Target, a DUF1257 domain-containing protein from Leptolyngbyaceae: MPPRGHFSTLRTPITDPQLLILSLEQLGLTVEREGDVRGLGQTVKADVVAVLKGDYDIGWSRNADGGFDMIADLWGLSKFQNHEELIKSIYSQYKQNASLI

Starting nanobody, numbered sequentially along the chain: EVQLAESGGGLVEPGGSLRLSCAASGRDFRYDVMGWGRQAPGKQRELVATISFGGETHYVDSVKGRFTISRDNAKNTVYLQMNSLKPEDTAVYYCNAWRFDIETGLVNSWGQGTQVTVSS

Modelled complex:
């Protein structure tokens, strides 16, 4: 059986999807709404997707509490150090944009 | 800084069992995902199992039915019950945990590892 990725969900402080999309665009990332998050050998749907170079994307979906969870093949992403720095930049940009409102 | 401390490794005969434990030292943190990876000599580290805060689990196919992951959220501790052990399970087993930090974003932590050796 071919290897398959494992998608995990983490809580985030993100509550405003338009600020998330703005933040992704300010970082120069391609954004899809209601798109596919790529992982190893499979995909899952998310409300907002940052489409990354390579084979692994990052997604966000609204949770039951009204905020957004991050969804990704975390173990696939963790093999690439530049993805951890990108994730930090996304949340830093979001926090910065939220503080201007 | 948060540290993950594994224990429970050792030498066991094929068909035997071991239970690994891993505790996070930062008691005021909640880890949304905890899990185990392993690395055999000369191989890349591979996923073994993950468990969410709510108890949802995932396993790599090679351990399904033999390994059980569990967690104690009050202690920030994750366990791996390993049954029906095979020589190919021989590896260093690493605890892994993910959480979100409001200041720095995603935090990915790995333990120092515990050796599991399955041999006759």
């Amino acid at each position: 059986m071919p290897p398959r990725g494992h998608f995990s969900t983490l809580r985030t402080p993100i509550t405003d999807p338009q600020l998330l999309i703005l933040s992704l665009e300010q970082l120069g990332l391609t954004v899809e709404r209601e798109g596919d998050v790529r992982g190893l050998g499979q995909t899952v749907k998310a409300d907002v997707v940052a489409v990354l170079k390579g084979d692994y994307d990052i997604g966000w979906s609204r949770n039951a509490d009204g905020g957004f969870d991050m969804i990704a093949d975390l173990w696939g992403l963790s093999k690439f150090q530049n993805h951890e720095e990108l994730i930090k930049s996304i949340y830093s940009q979001y926090k910065q944009n939220a503080s201007l409102i | 800084e948060v540290q993950l401390a594994e224990s429970g490794g050792g030498l066991v005969e094929p068909g035997g069992s071991l239970r690994l434990s891993c505790a996070a030292s930062g008691r005021d943190f909640r880890y949304d995902v905890m899990g185990w990876g392993r690395q055999a000599p000369g191989k890349q580290r591979e996923l073994v199992a993950t468990i969410s805060f709510g108890g949802e689990t995932h396993y790599v196919d090679s351990v399904k039915g033999r390994f059980t992951i569990s967690r104690d959220n009050a202690k920030n501790t994750v366990y791996l019950q390993m049954n029906s052990l095979k020589p190919e399970d021989t590896a260093v087993y690493y605890c892994n945990a993910w959480r979100f930090d409001i200041e720095t974003g995603l935090v990915n932590s790995w333990g120092q590892g515990t050796q599991v050796t399955v041999s006759s």

The target site comprised a strand running from Phe7 to Arg11, its flanking loops, neighbouring strand residues Asp69 and Met70, and helical residues including Leu74, Trp75, Glu84, Ile87, Tyr91 and Lys95. The starting nanobody approached the strand with CDR1, while CDR3 reached across to the helices and framework residues lay against the target's Trp75. All structures were computed rather than measured, so every effect on binding is a prediction. Substitutions were made in the nanobody, each mutant being compared with the template, the best design up to that point.

With D32E in CDR1 and N108S in CDR3, the modelled interface deteriorated sharply. Asp32 had touched the target's Leu10 and hydrogen-bonded to its Arg11 backbone, while Asn108 had bonded to its Glu84. The mutant could not be placed reliably. Altered side-chain reach may have broken these bonds, but neither substitution was tested alone.

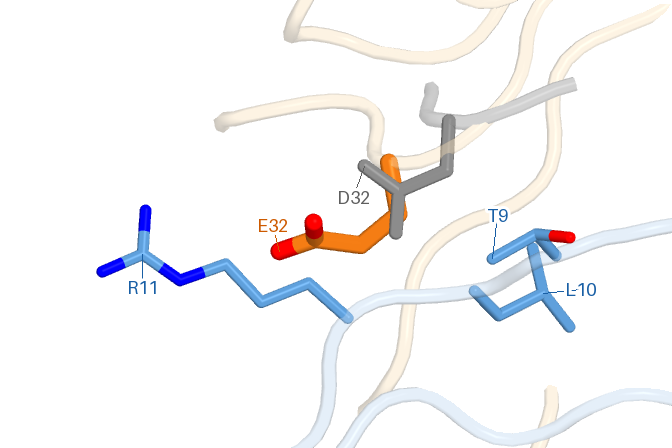
D32E beside target Thr9, Leu10 and Arg11, with the old side chain gray, the new one orange and target residues blue. Here and below, any dashes link polar atoms that lie close in one sampled model; the discussion ignores those that don't recur across predictions.

Y59I in CDR2 reduced predicted binding. Tyr59 had made no stable target contact, yet its replacement left the pose uncertain, a result the contacts did not explain.

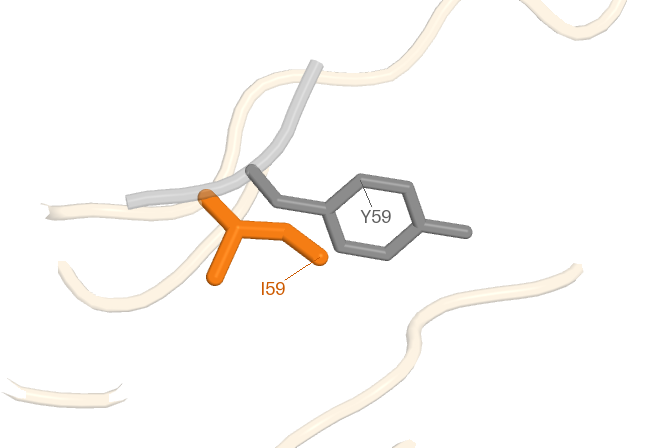
Y59I, with no target residue near enough to be drawn.

W98R in CDR3 reduced predicted binding greatly. Trp98 had rested against the target's Leu74 and Ser78, and no dependable pose emerged with arginine. A charged group was probably ill suited to this largely nonpolar spot.

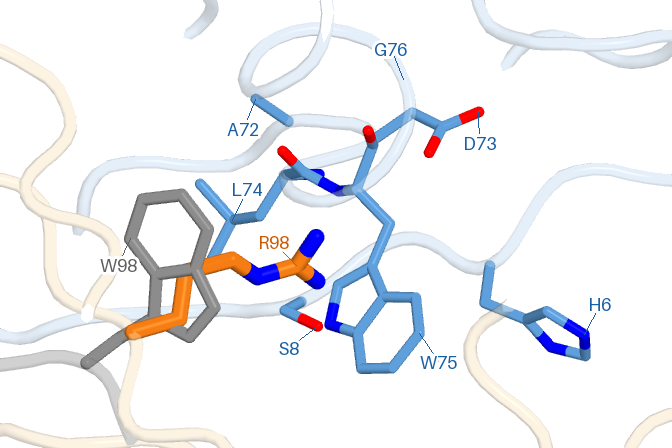
W98R, laid onto the earlier design's pose, near target Leu74 and Trp75.

Combining S52D in CDR2 with I102E in CDR3 improved the modelled interface, and this mutant became the template. Ser52 had lacked a stable contact, whereas Asp52 grazed the target's Ser8 and Thr9. Position 102 exchanged its contact with target Pro13 for backbone hydrogen bonding with Tyr91 and Lys95.

The pose also shifted. The nanobody's Tyr31 met target Arg11, Val33 met Leu74, and Thr50 bonded to Trp75. Its Asp32 and Asn96 lost their packing against Leu10 and Trp75, respectively, and its Arg30 no longer faced the like charge of Arg11. The gain could not be assigned to either substitution.

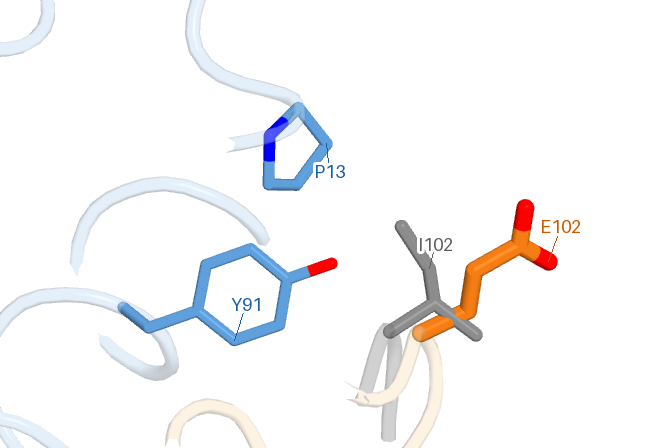
I102E beside target Pro13 and Tyr91.

Predicted binding was reduced by Y59Q. Glutamine, like tyrosine in this pose, only brushed the target's His6 and Trp75. With contacts unchanged and both an aliphatic and a polar replacement disfavoured, Tyr59 may have served to support the nanobody's own structure.

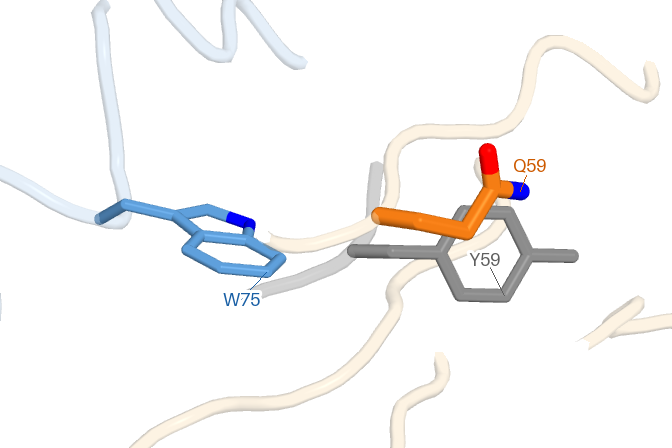
Y59Q near target Trp75.

Y31L in CDR1 together with Y59R made the modelled interface deteriorate markedly. Leu31 lost the tyrosine's contact with target Arg11, and Arg59 found no lasting partner. The nanobody's Thr50 lost its bond to Trp75, and its His58 lost both Trp75 and a bond to the Phe7 backbone. A new contact between its Leu106 and target Met70 did not offset this apparent loosening of CDR2.

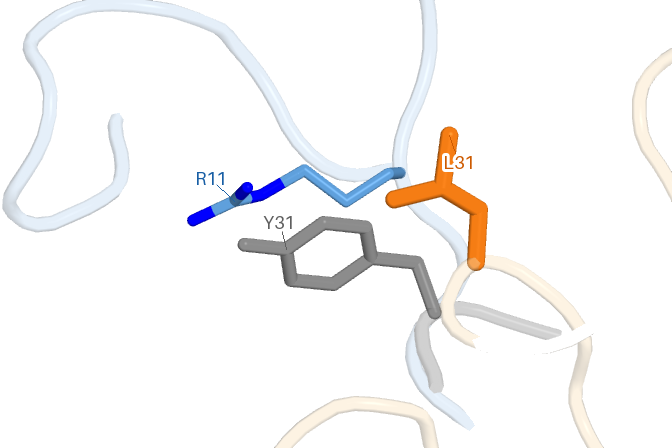
Y31L beside target Arg11.

The CDR3 pair D101E and E102V left predicted binding essentially unchanged, and the template was kept. Position 101 lost a marginal contact with target Tyr91, Val102 only skimmed Lys95 in place of the earlier backbone bonding, and the nanobody's Trp98 parted from Ser78. This suggested that the acidic side chain at 102 was not essential.

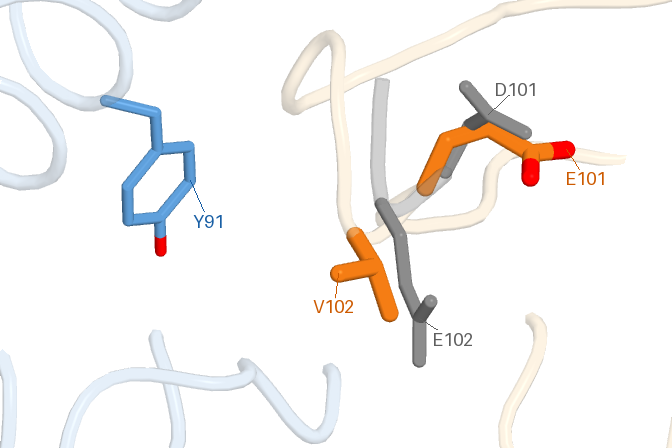
E102V and D101E near target Tyr91.

On introducing W98F, the modelled interface deteriorated. Trp98 had lain against the target's Leu74, Ser78 and Glu84, whereas phenylalanine made only glancing contact with Leu10 and Glu84. The smaller ring seemed to fill the space poorly, although the nanobody's Phe100 gained contact with target Tyr91.

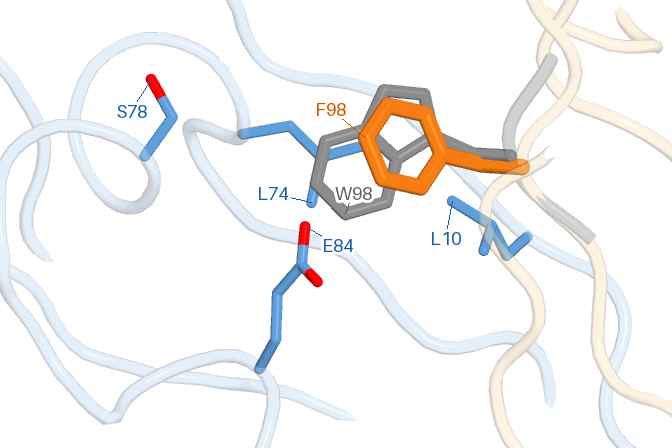
W98F among target Leu10, Leu74, Ser78 and Glu84.

H58A with Y59I reduced predicted binding. Ala58 still touched the target's His6 and Trp75 but could not reproduce the histidine's hydrogen bond to the Phe7 backbone, and position 59 remained peripheral. In CDR3, Phe100 gained target Tyr91 while Trp98 lost Ser78 and Glu84. Since Y59I alone had been unfavourable in the starting design, the lost bond was not necessarily responsible.

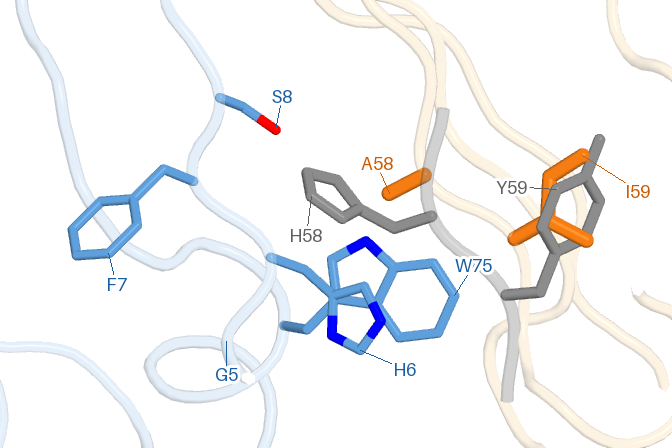
H58A and Y59I near target His6, Phe7 and Trp75.

F53M in CDR2 improved predicted binding and was carried into the template. Phe53 had made no consistent contact, but methionine settled against the target's Thr9, Leu10, Arg11 and Asp69. Its flexible, unbranched chain presumably followed the strand surface better than a rigid ring. Nearby, the nanobody's Tyr31 gained a backbone-to-backbone hydrogen bond with Arg11, and its Asp52 closed onto Ser8.

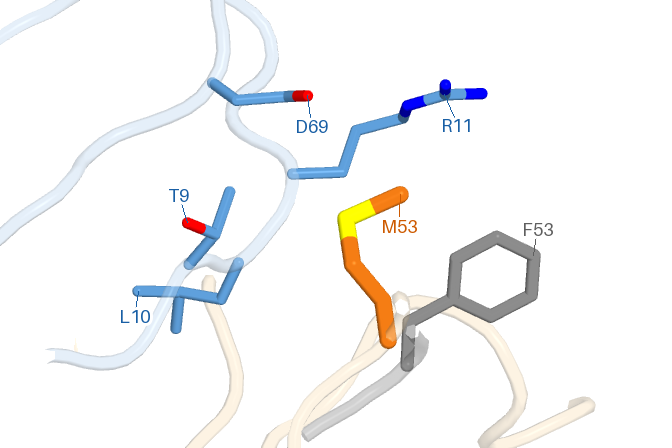
F53M against target Thr9, Leu10, Arg11 and Asp69.

With W98L the modelled interface improved, giving a new template. Leucine gave up the target's Ser78 and Glu84, kept Leu74 and added Leu10. The nanobody's Glu102 also gained contact with target Pro13, and its Leu106 with Glu84. Taken with the arginine and phenylalanine results on earlier templates, this suggested that a compact aliphatic group fitted between the target's leucines better than a ring or a charge.

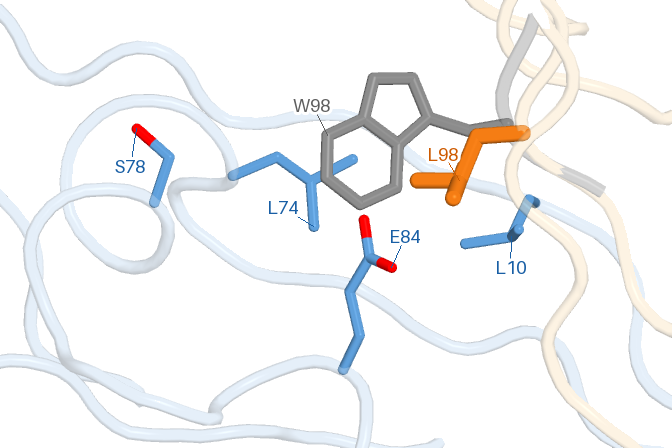
W98L among target Leu10, Leu74, Ser78 and Glu84.

Predicted binding was about the same after Y31G, which was not adopted. Glycine lost the ring's contact with target Arg11 but kept the backbone hydrogen bond, and the nanobody's Glu102 slipped off Pro13. The main chain at 31 thus appeared to matter more than the ring.

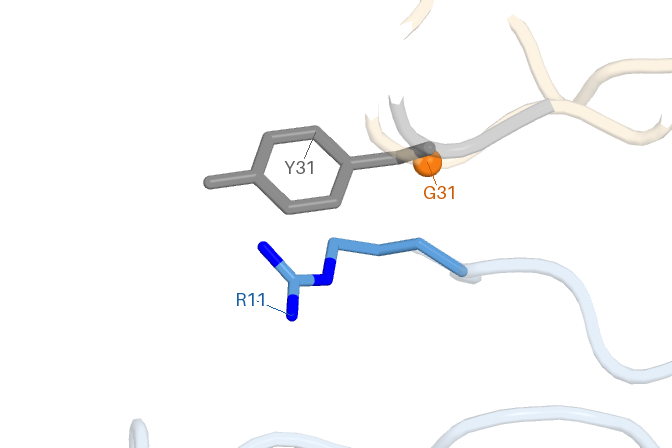
Y31G beside target Arg11.

When Y31G was paired with H58N, predicted binding was reduced. Gly31 behaved as before, and Asn58 preserved the histidine's contacts with target His6 and Trp75 and its bond to the Phe7 backbone. The nanobody's Leu106 gained Lys88, while its Glu102 again lost Pro13. Because Y31G alone had been neutral, H58N was the likely cause, although the contacts did not show why.

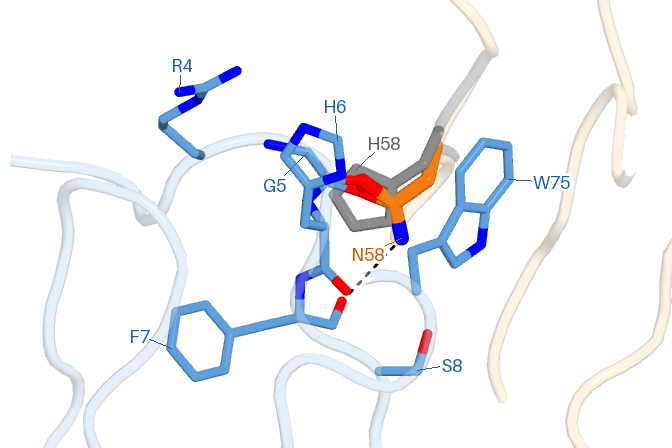
H58N near target His6, Phe7 and Trp75.

Y31L on its own caused the modelled interface to deteriorate severely. Where Tyr31 had both touched and bonded to target Arg11, the mutant yielded no trustworthy pose. Loss of the ring was an insufficient explanation, since glycine had been tolerated. The branched leucine may instead have disturbed CDR1 or its approach to the strand.

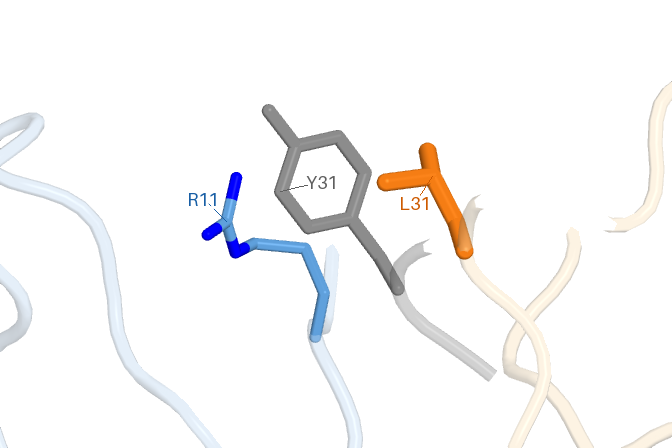
Y31L near target Arg11.

H58N combined with E103D in CDR3 reduced predicted binding. Asn58 retained its partners, and Asp103 kept the backbone hydrogen bond with target Lys95. The losses lay elsewhere: the nanobody's Tyr31 lost its backbone bond to Arg11, Met53 left Leu10, and Glu102 left Pro13. The result was consistent with a preference for His58, though E103D was not isolated.

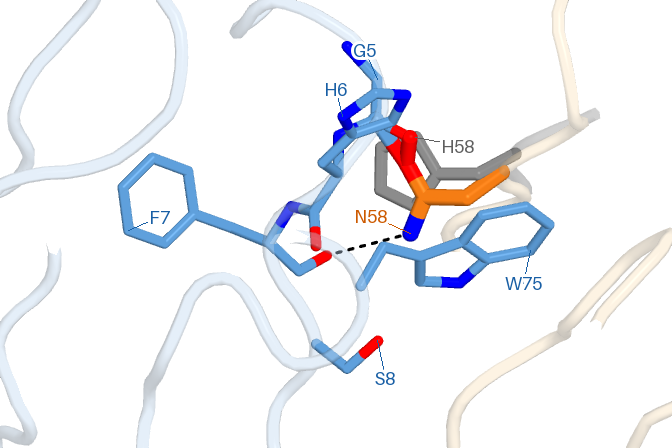
H58N beside target His6, Phe7 and Trp75.

F100D with L106I, both in CDR3, greatly reduced predicted binding, and no reliable pose was obtained. Phe100 had occupied a mostly hydrophobic patch formed by the target's Leu10, Thr12, Pro13, Met70, Ile87 and Tyr91, while Leu106 had lain against Glu84 and Ile87. Burying a carboxylate there would be costly, making F100D the likelier cause, but a contribution from the β-branched Ile106 could not be excluded.

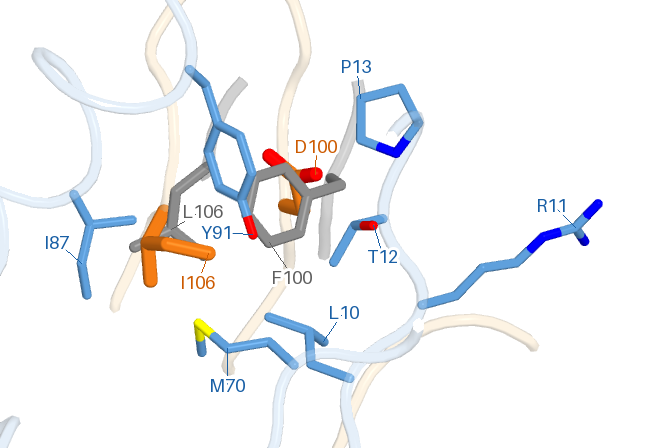
F100D and L106I among target Leu10, Pro13, Met70, Ile87 and Tyr91.

The best design overall carried S52D, F53M, W98L and I102E. Its interface was modelled with confidence, and its predicted binding was greatly improved over the start.

Final nanobody: EVQLAESGGGLVEPGGSLRLSCAASGRDFRYDVMGWGRQAPGKQRELVATIDMGGETHYVDSVKGRFTISRDNAKNTVYLQMNSLKPEDTAVYYCNALRFDEETGLVNSWGQGTQVTVSS

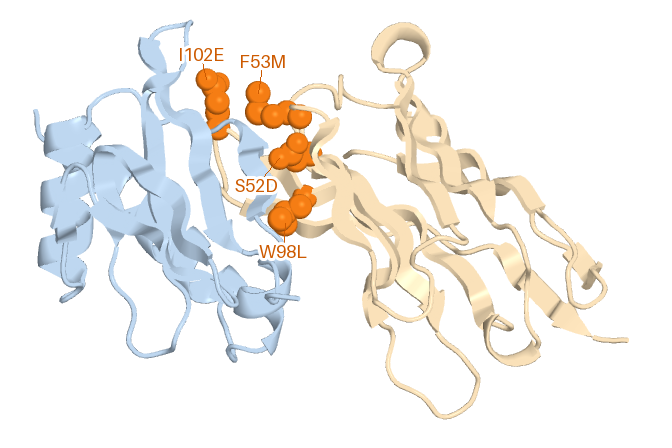
The final complex, with the target pale blue, the nanobody pale orange and side chains that differ from the start as orange spheres.

The predictions favoured a nanobody that covered the target's nonpolar surface with well-fitting side chains and hydrogen-bonded to its strand. The nonpolar contacts came from Phe100 in the patch around target Met70 and Tyr91, aliphatic Leu98 between Leu10 and Leu74, flexible Met53 along the strand, and Leu106 against Ile87. The strand's backbone was held by His58 at target Phe7, Asp52 at Thr9 and the main chain of residue 31 at Arg11. The nanobody's Leu47, Thr50 and Val60 surrounded target Trp75, its Asn108 bonded to Glu84, and the backbone at 102 and 103 engaged Tyr91 and Lys95.

Glycine at 31 and the Glu101–Val102 pair were tolerated. The predictions disfavoured arginine or phenylalanine at 98, leucine at 31 and every tested replacement of Tyr59, despite its slight contact with the target. On the weaker evidence of paired substitutions, they also argued against replacing His58, placing a charge at 100, or changing Asp32 and Asn108 together.